# A minibinder against Holliday junction resolvase

The binder covers a surface of Holliday junction resolvase made of one face of a long helix, a neighboring loop and a patch of strand. Lysines and an arginine lie there among aromatic and other nonpolar side chains. The binder, a helical protein of 63 residues, meets this surface with its second and third helices and the loop between them.

Target sequence: MNIKRVFCVDCYEWKELADLEPFAEAPGNLYCEDCGCLLIEVEDNKSVEFEFWLPRNTKNKKLNMVINSNDRDHNKVTGHMVSRIRKLAAYETKAKKDKHMLPFSPKRPCHLTVTVYKPTRRRLDTPNLYPTVKPLVDGMTEAGIWTDDNDNVIKSTKFQLGGLSGKKGFYKFVLTIEEEKDNV

Starting binder sequence: SENEEFYAAARRMIAEIKAKGLTPSDAFIEFMRQLIDFREGKNISPESIDIAVDEFQEAVYGQ

Computed backbone of the complex, before any changes:
């Protein structure tokens, strides 16, 4: 039995596609039984992952792209960093995402895990990097990963340490997005 | 000016890095390392840096 995932844009829901066409050789579209709209066949994107490399340079703040909550930069300086991070995330996410993926939404919510790889063994409280993660997420929103990045879509955010990045002066941020399973 | 010199250098860096056929992530890492090295000791405005990074992103990720 082949089970395909199909999506109804009017209901904004996944529909189960069993072998509904007993005469499979007939060319045909599938229609939503609830609203009558054409169903589209979509790749399963239950889990997606994006990787971002960002330089940390506390001496040259103009080229820094990792913001720690303990940093004491002027708001204008931080604004430049936020803008660069958001734009990088938007460009990289748009280039790497499946162009046919359907965005996560309140009807298809998800969970975010942020795994941080440090350039050195220096101690890091990973939640202090939320000021970097926020613009990363904003850029991913611009790229269409989710309809919105609010609590109705992203149900939880977990921060964890992944080890060393392996690149001097660079952090690696791996953002893993997992579809929330249906509650049965 | 130092900003004009920076733009010219950034554009040369972008062209050279693209020619290497690196993955976009490796290209970005190399570009940022070269920018950090180039601007050391120079007075480059934050706006000029933003423009250079934007041009890199458009060249590598834009189609």
């Amino acid at each position: 039995m082949n089970i395909k995932r199909v999506f109804c844009v009017d209901c904004y829901e996944w529909k189960e596609l069993a072998d509904l066409e007993p005469f499979a050789e007939a060319p045909g579209n599938l229609y939503c039984e609830d609203c009558g709209c054409l169903l589209i066949e979509v790749e399963d994107n239950k889990s997606v992952e994006f990787e971002f490399w960002l330089p940390r340079n506390t001496k040259n703040k103009k080229l820094n792209m990792v913001i720690n909550s303990n940093d004491r930069d002027h708001n204008k300086v931080t604004g430049h960093m936020v803008s660069r991070i958001r734009k990088l995330a938007a460009y990289e996410t748009k280039a790497k995402k499946d162009k046919h993926m359907l965005p996560f939404s309140p009807k298809r919510p998800c969970h975010l895990t942020v795994t941080v790889y440090k350039p050195t063994r220096r101690r890091l409280d990973t939640p202090n990097l939320y000021p970097t993660v926020k613009p990363l997420v904003d850029g991913m929103t611009e790229a269409g990963i989710w309809t919105d990045d609010n609590d109705n879509v992203i149900k939880s955010t977990k921060f964890q340490l992944g080890g060393l990045s392996g690149k001097k002066g660079f952090y690696k941020f791996v953002l893993t997005i997992e579809e929330e399973k249906d509650n049965v | 000016s130092e900003n004009e010199e920076f733009y010219a250098a950034a554009r040369r860096m972008i062209a050279e890095i693209k020619a290497k056929g690196l993955t976009p992530s490796d290209a970005f890492i190399e570009f940022m390392r070269q920018l950090i090295d180039f601007r050391e000791g120079k007075n480059i405005s934050p706006e000029s840096i933003d423009i250079a990074v934007d041009e890199f992103q458009e060249a590598v990720y834009g189609q």

All structures and effects described here are computed predictions, and none has been verified by measurement. Each design is compared with its parent, the best design up to that point.

## The two ends of the interface

Binder R39, in the second helix, rests against target N60 and L63, close to the positive charge of target K62. If the binder carried R39K, would its binding get stronger?

No, predicted binding stays about the same, and the parent is kept. The lysine touches all three target residues and forms a hydrogen bond with N60. It still holds a positive charge beside K62, which may be why the added contacts bring no benefit.

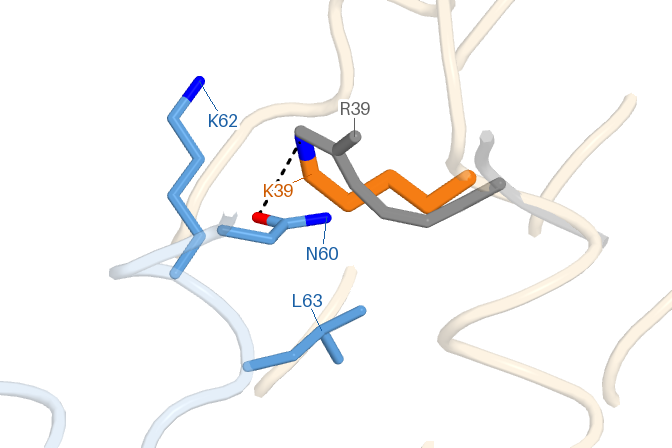
R39K is shown with target N60, K62 and L63, with the old side chain in gray, the new one in orange and target residues in blue. In every panel, a dashed line is a polar contact in that particular model; only those that persist from model to model count as bonds in the text.

Binder Y61, near the end of the third helix, lies against target Y91 and E92 and forms a hydrogen bond with E92. Would Y61L be likely to compromise the binder's hold?

Yes, the predicted hold is far weaker, and tyrosine stays. The design cannot be placed on the target with confidence, so its contacts are unknown. A branched leucine may be a poor substitute for a flat ring on this part of the target helix.

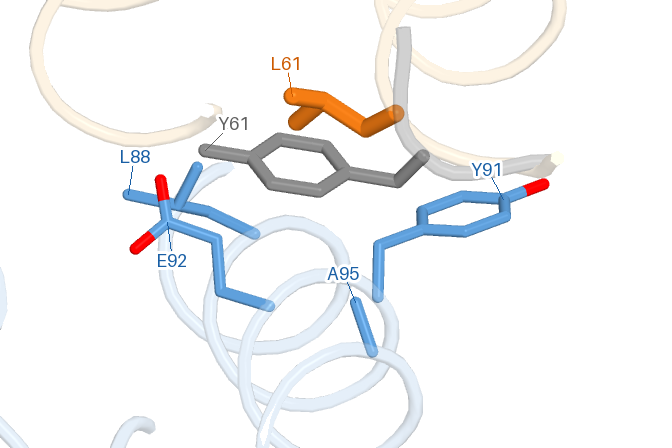
Y61L is shown with target L88, Y91, E92 and A95.

Y61H puts histidine in place of that same tyrosine beside target Y91 and E92. Is this design a weaker or stronger partner?

Apparently neither, by prediction, so the parent stands. Histidine touches target Y91, E92 and A95 without the hydrogen bond, and binder M32 gains a contact with target L63. Taken with the leucine result, this suggests that the ring matters more here than the bond to E92.

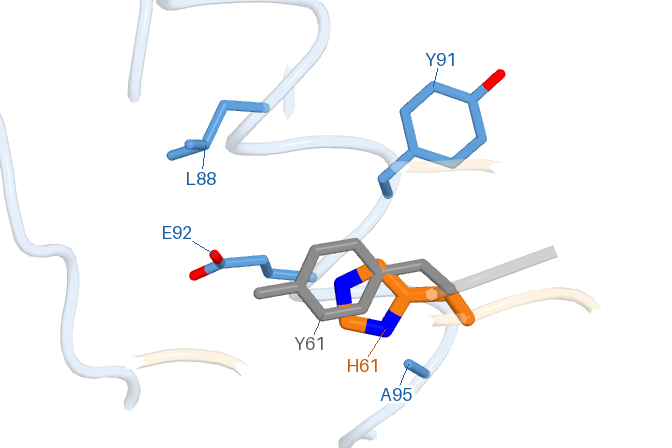
Y61H is shown with target L88, Y91, E92 and A95.

## Around target H80 and the neighboring loop

Binder D50, in the third helix, forms a hydrogen bond with target H80 and a salt bridge with target R84. Does D50L make the binder stickier?

No, it is predicted to be far less sticky, and the mutation is dropped. No reliable bound arrangement emerges. Leucine has roughly the shape of aspartate but can make neither polar interaction, which probably accounts for the loss.

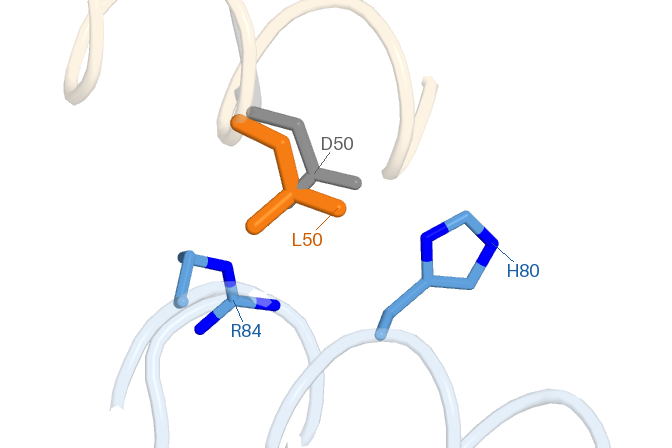
D50L is laid onto the parent's pose, with target H80 and R84.

D50E keeps the negative charge facing target H80 and R84 and lengthens the side chain by one carbon. True or false: this would boost the binder's affinity.

False; predicted affinity falls steeply, and aspartate remains. The binder's position on the target is again uncertain. Charge alone seems insufficient, perhaps because only the shorter side chain sets its carboxylate where both partners can reach it.

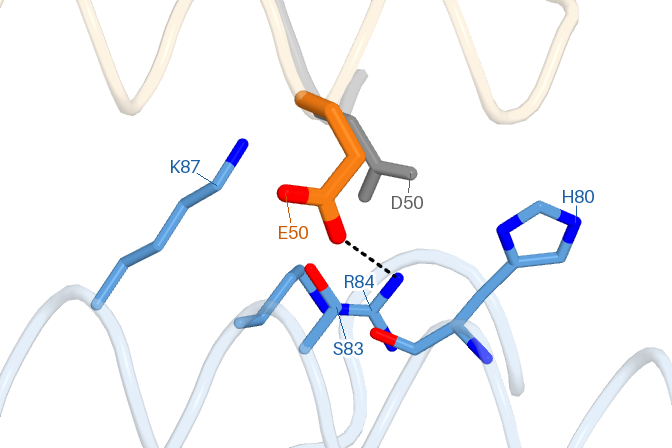
D50E is shown with target H80, S83, R84 and K87.

Binder P46, at the start of the third helix, touches target K62 and H80. If the binder carried P46L, would its binding get stronger?

Yes, predicted binding becomes much stronger, and this design is the new parent. Leucine keeps both contacts and also reaches target K76 and V77. The gain need not come from that extra reach, since replacing proline also frees the backbone and may let the helix settle better against the target.

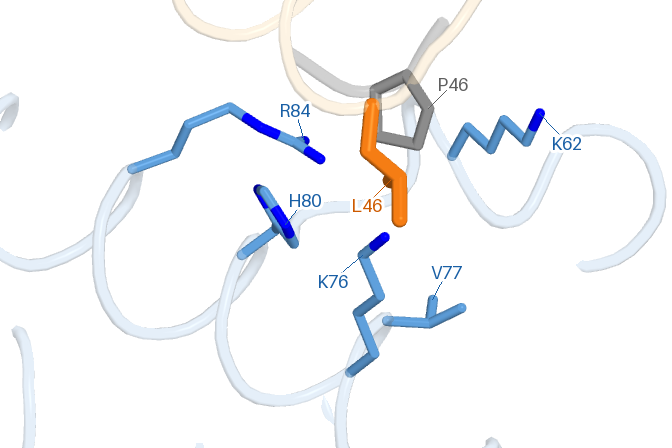
P46L is shown with target K62, K76, V77, H80 and R84.

In this parent, binder D50 presses against target H80 while keeping its hydrogen bond there and its salt bridge to target R84. Would D50F be likely to compromise the hold?

Yes, the hold is expected to suffer badly, and the parent is kept. There is no trustworthy placement from which to read contacts. A bulky nonpolar ring presumably gives up both polar interactions and may crowd the site as well.

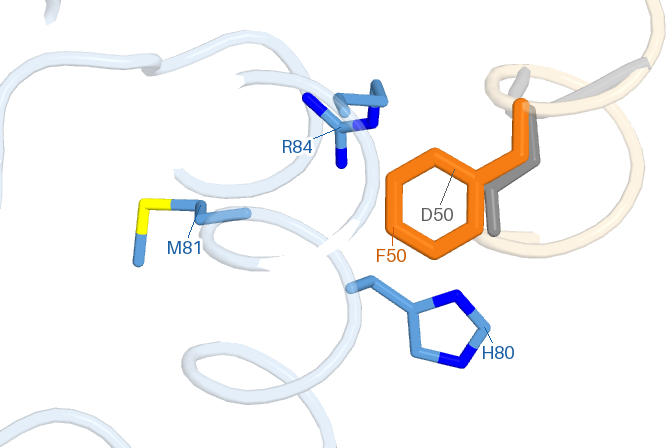
D50F is laid onto the parent's pose, with target H80, M81 and R84.

Back in the second helix, binder R39 now touches target L63 and still sits near the like charge of target K62. Is the R39A design a weaker or stronger partner?

Stronger, the prediction indicates, and R39A joins P46L in the parent. Alanine only grazes target N60 and L63. Elsewhere, binder N43 gains a hydrogen bond to target K62, and binder E47 loses contact with target H80. Since lysine makes little difference here and alanine helps, relief of charge repulsion is a likely explanation.

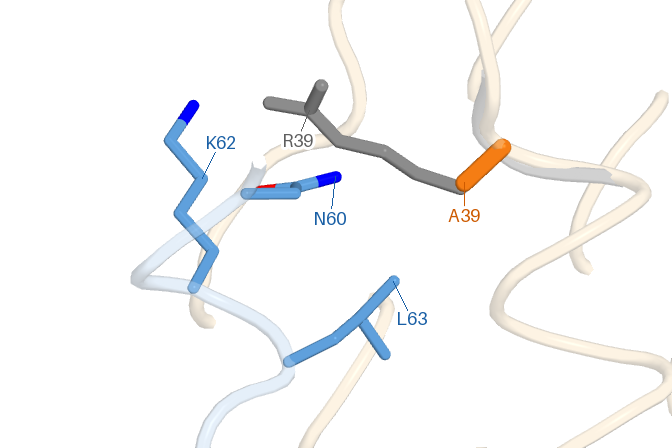
R39A is shown with target N60, K62 and L63.

D50H places a polar ring where the binder's aspartate bonds to target H80 and R84. Does it make the binder stickier?

No, it is modelled as less sticky, and aspartate stays. Histidine still leans on H80, but the hydrogen bond and salt bridge are gone. Binder N43 also loses its bond to target K62, and binder I49 its contact with R84. All four replacements point to a need for a short, precisely placed acid.

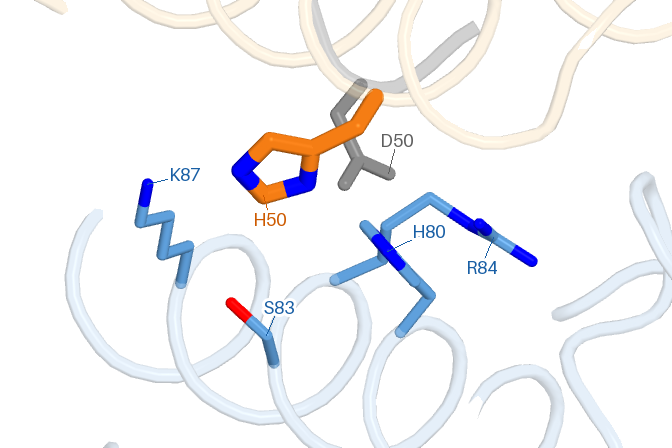
D50H is shown with target H80, S83, R84 and K87.

## Along the binder's third helix

Binder Q57 lies against target Y91. True or false: Q57L would boost the binder's affinity.

True, predicted affinity goes up, and the parent becomes R39A/P46L/Q57L. Leucine touches target K87 and L88 as well as Y91, although binder F28 loses contact with target P55. The lysine's carbon stem, the leucine and the tyrosine ring offer a largely nonpolar surface, which probably suits leucine better than a polar amide.

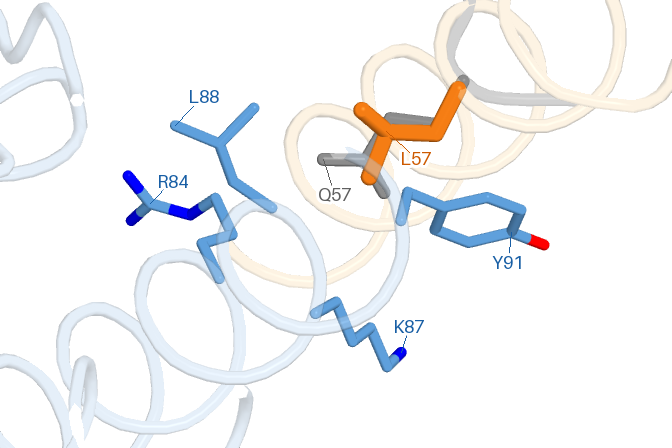
Q57L is shown with target R84, K87, L88 and Y91.

Binder L46 touches target K62, K76, V77 and H80. If the binder carried L46N, would its binding get stronger?

No, computed binding stays about the same, and leucine is retained. Asparagine touches only K62 and H80, and binder E47 loses a salt bridge to target K76. Giving up these contacts costs little, which suggests that the earlier gain owes more to removing proline than to leucine's packing.

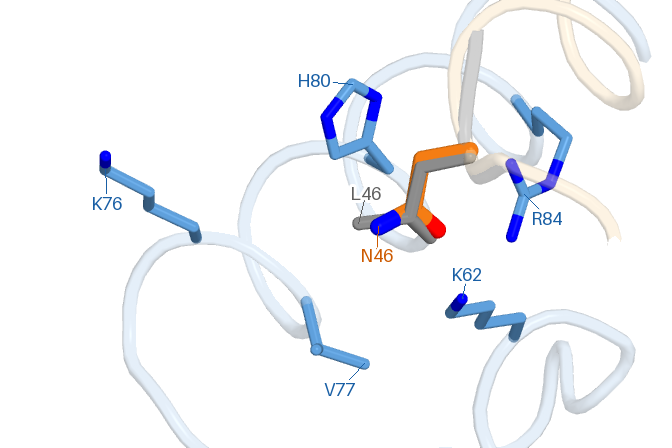
L46N is shown with target K62, K76, V77, H80 and R84.

Binder I49 sits between the target's loop and helix, touching K62, L63 and R84. Would I49E be likely to compromise the hold?

Yes, the predicted hold weakens, and the mutation is set aside. Glutamate still touches K62 and L63 but loses R84, while binder I36 gains a contact with target N57. Despite its positive neighbors, the acid forms no salt bridge, so it may pay the cost of shedding water with little return.

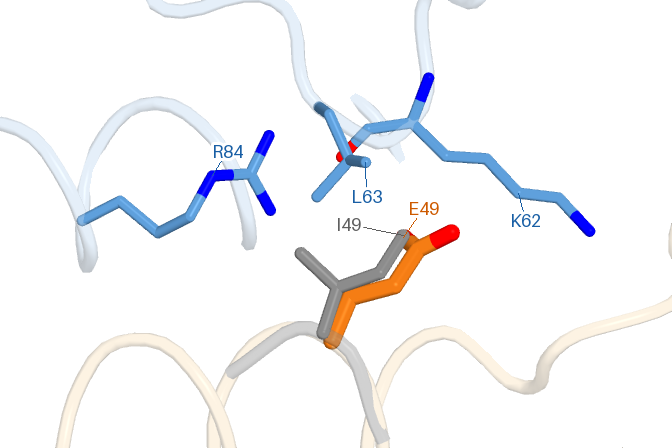
I49E is shown with target K62, L63 and R84.

Binder E58 forms a hydrogen bond with target Y91. Is the E58D design a weaker or stronger partner?

Neither, as far as the prediction shows, and glutamate stays. Aspartate also bonds to Y91, so this position seems to accept an acid of either length, unlike binder position 50.

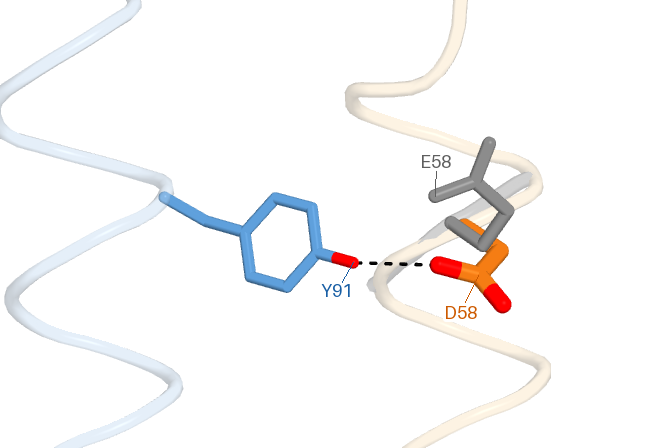
E58D is shown with target Y91.

I49V trims one carbon from the binder's isoleucine that touches target K62, L63 and R84. Does it make the binder stickier?

No, it is predicted to be about equally sticky, and the parent is unchanged. Valine loses K62 but keeps L63 and R84. Set beside the glutamate result, this suggests that a nonpolar side chain spanning those two target residues is enough.

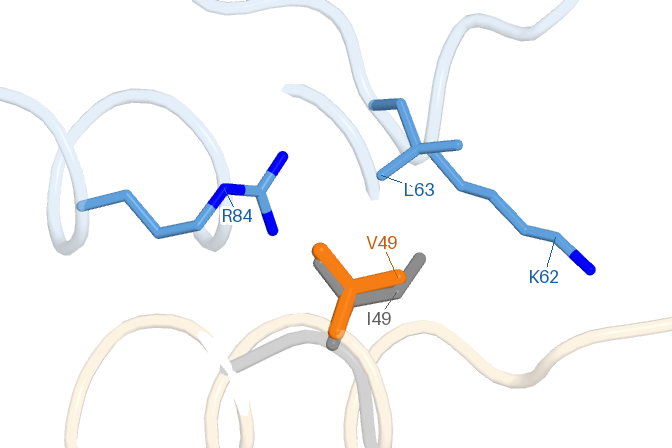
I49V is shown with target K62, L63 and R84.

## Beside target K62 and L63

Binder N43, in the loop between the second and third helices, forms a hydrogen bond with target K62. True or false: N43E would boost the binder's affinity.

False; predicted affinity stays level, and asparagine is kept. Glutamate only brushes K62, with neither the hydrogen bond nor a salt bridge. An opposite charge nearby does not guarantee a pairing, and the lost bond appears to be worth little.

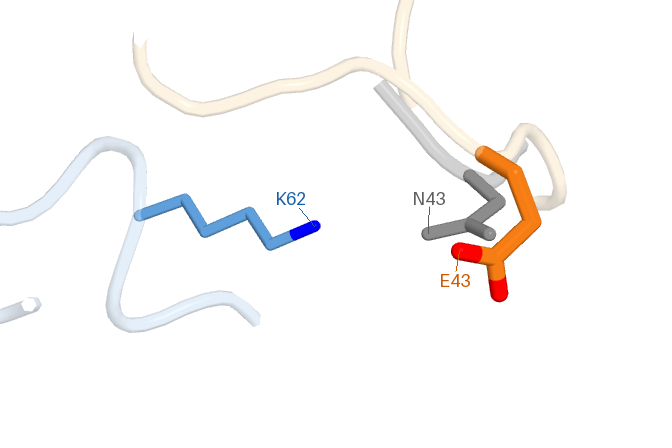
N43E is shown with target K62.

Binder I36, in the second helix, rests on target L63. If the binder carried I36L, would its binding get stronger?

No, binding is expected to stay much the same, so isoleucine remains. Leucine touches target N57 and N60 as well as L63, and binder F28 regains its contact with target P55. The contacts do not explain why this wider reach brings no gain.

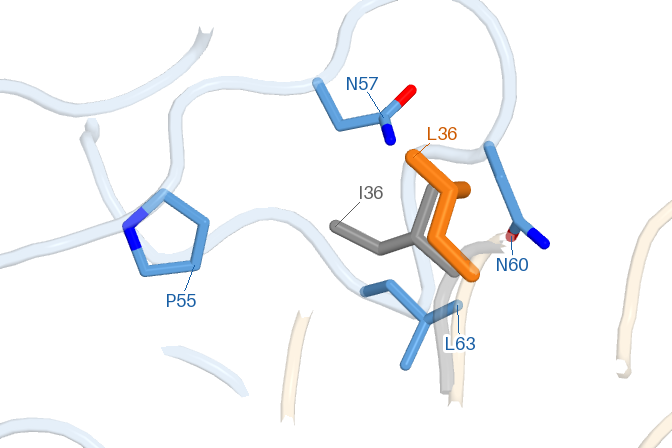
I36L is shown with target P55, N57, N60 and L63.

Next door, binder L35 makes only glancing contact with target L63 in the parent. Would L35R be likely to compromise the hold?

Unlikely; the predicted hold stays about the same, and the parent is kept. Arginine likewise just skims L63. The position probably lies far enough toward the rim to tolerate a positive charge.

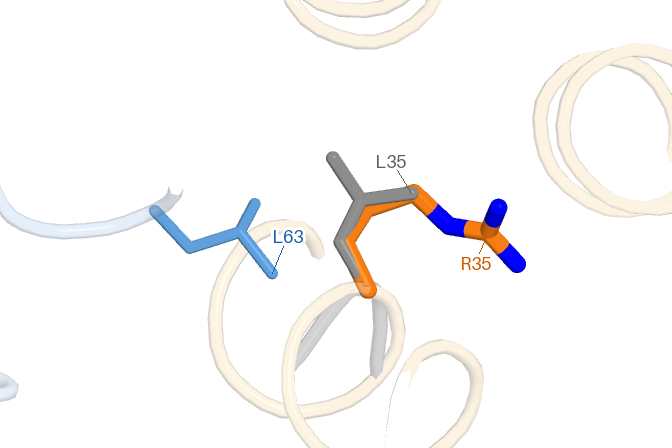
L35R is shown with target L63.

## The interface as a whole

The best design overall is R39A/P46L/Q57L. It is predicted to bind far better than the starting design, and its interface is modelled with confidence.

Final binder sequence: SENEEFYAAARRMIAEIKAKGLTPSDAFIEFMRQLIDFAEGKNISLESIDIAVDEFLEAVYGQ

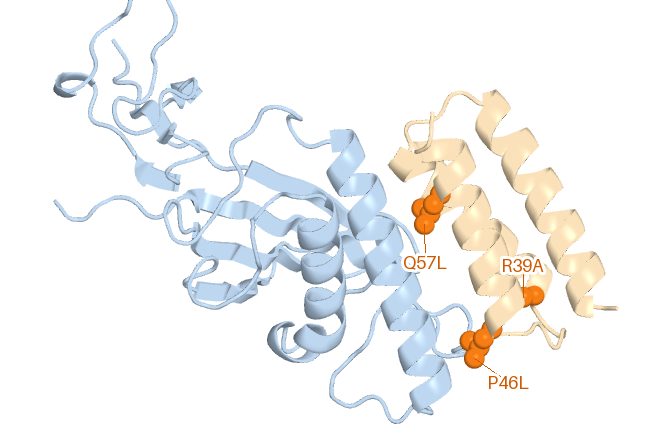
The final complex is shown with the target in pale blue, the binder in pale orange and the side chains of R39A/P46L/Q57L as orange spheres.

Along the target helix, the predictions favor aspartate at binder position 50, paired with target H80 and R84. They also favor a nonpolar side chain such as leucine at 57, against target K87, L88 and Y91, and a flat ring at 61, either tyrosine or histidine. Position 49 suits isoleucine or valine, and position 46 suits leucine or asparagine.

Beside the target loop, the predictions favor a small neutral residue at binder position 39 and accept either isoleucine or leucine at 36. Binder F28 covers target M65 and L88, binder I29 and M32 cover the strand patch of W53, P55 and F170, and binder D54 pairs with target K87, though no mutation tests these contacts. Binder positions 35, 43 and 58 tolerate the substitutions tried.

The choices predicted to be worth avoiding in the binder are proline at 46, a positive charge at 39, an acid at 49, leucine in place of the ring at 61, and every tested replacement for D50, even glutamate.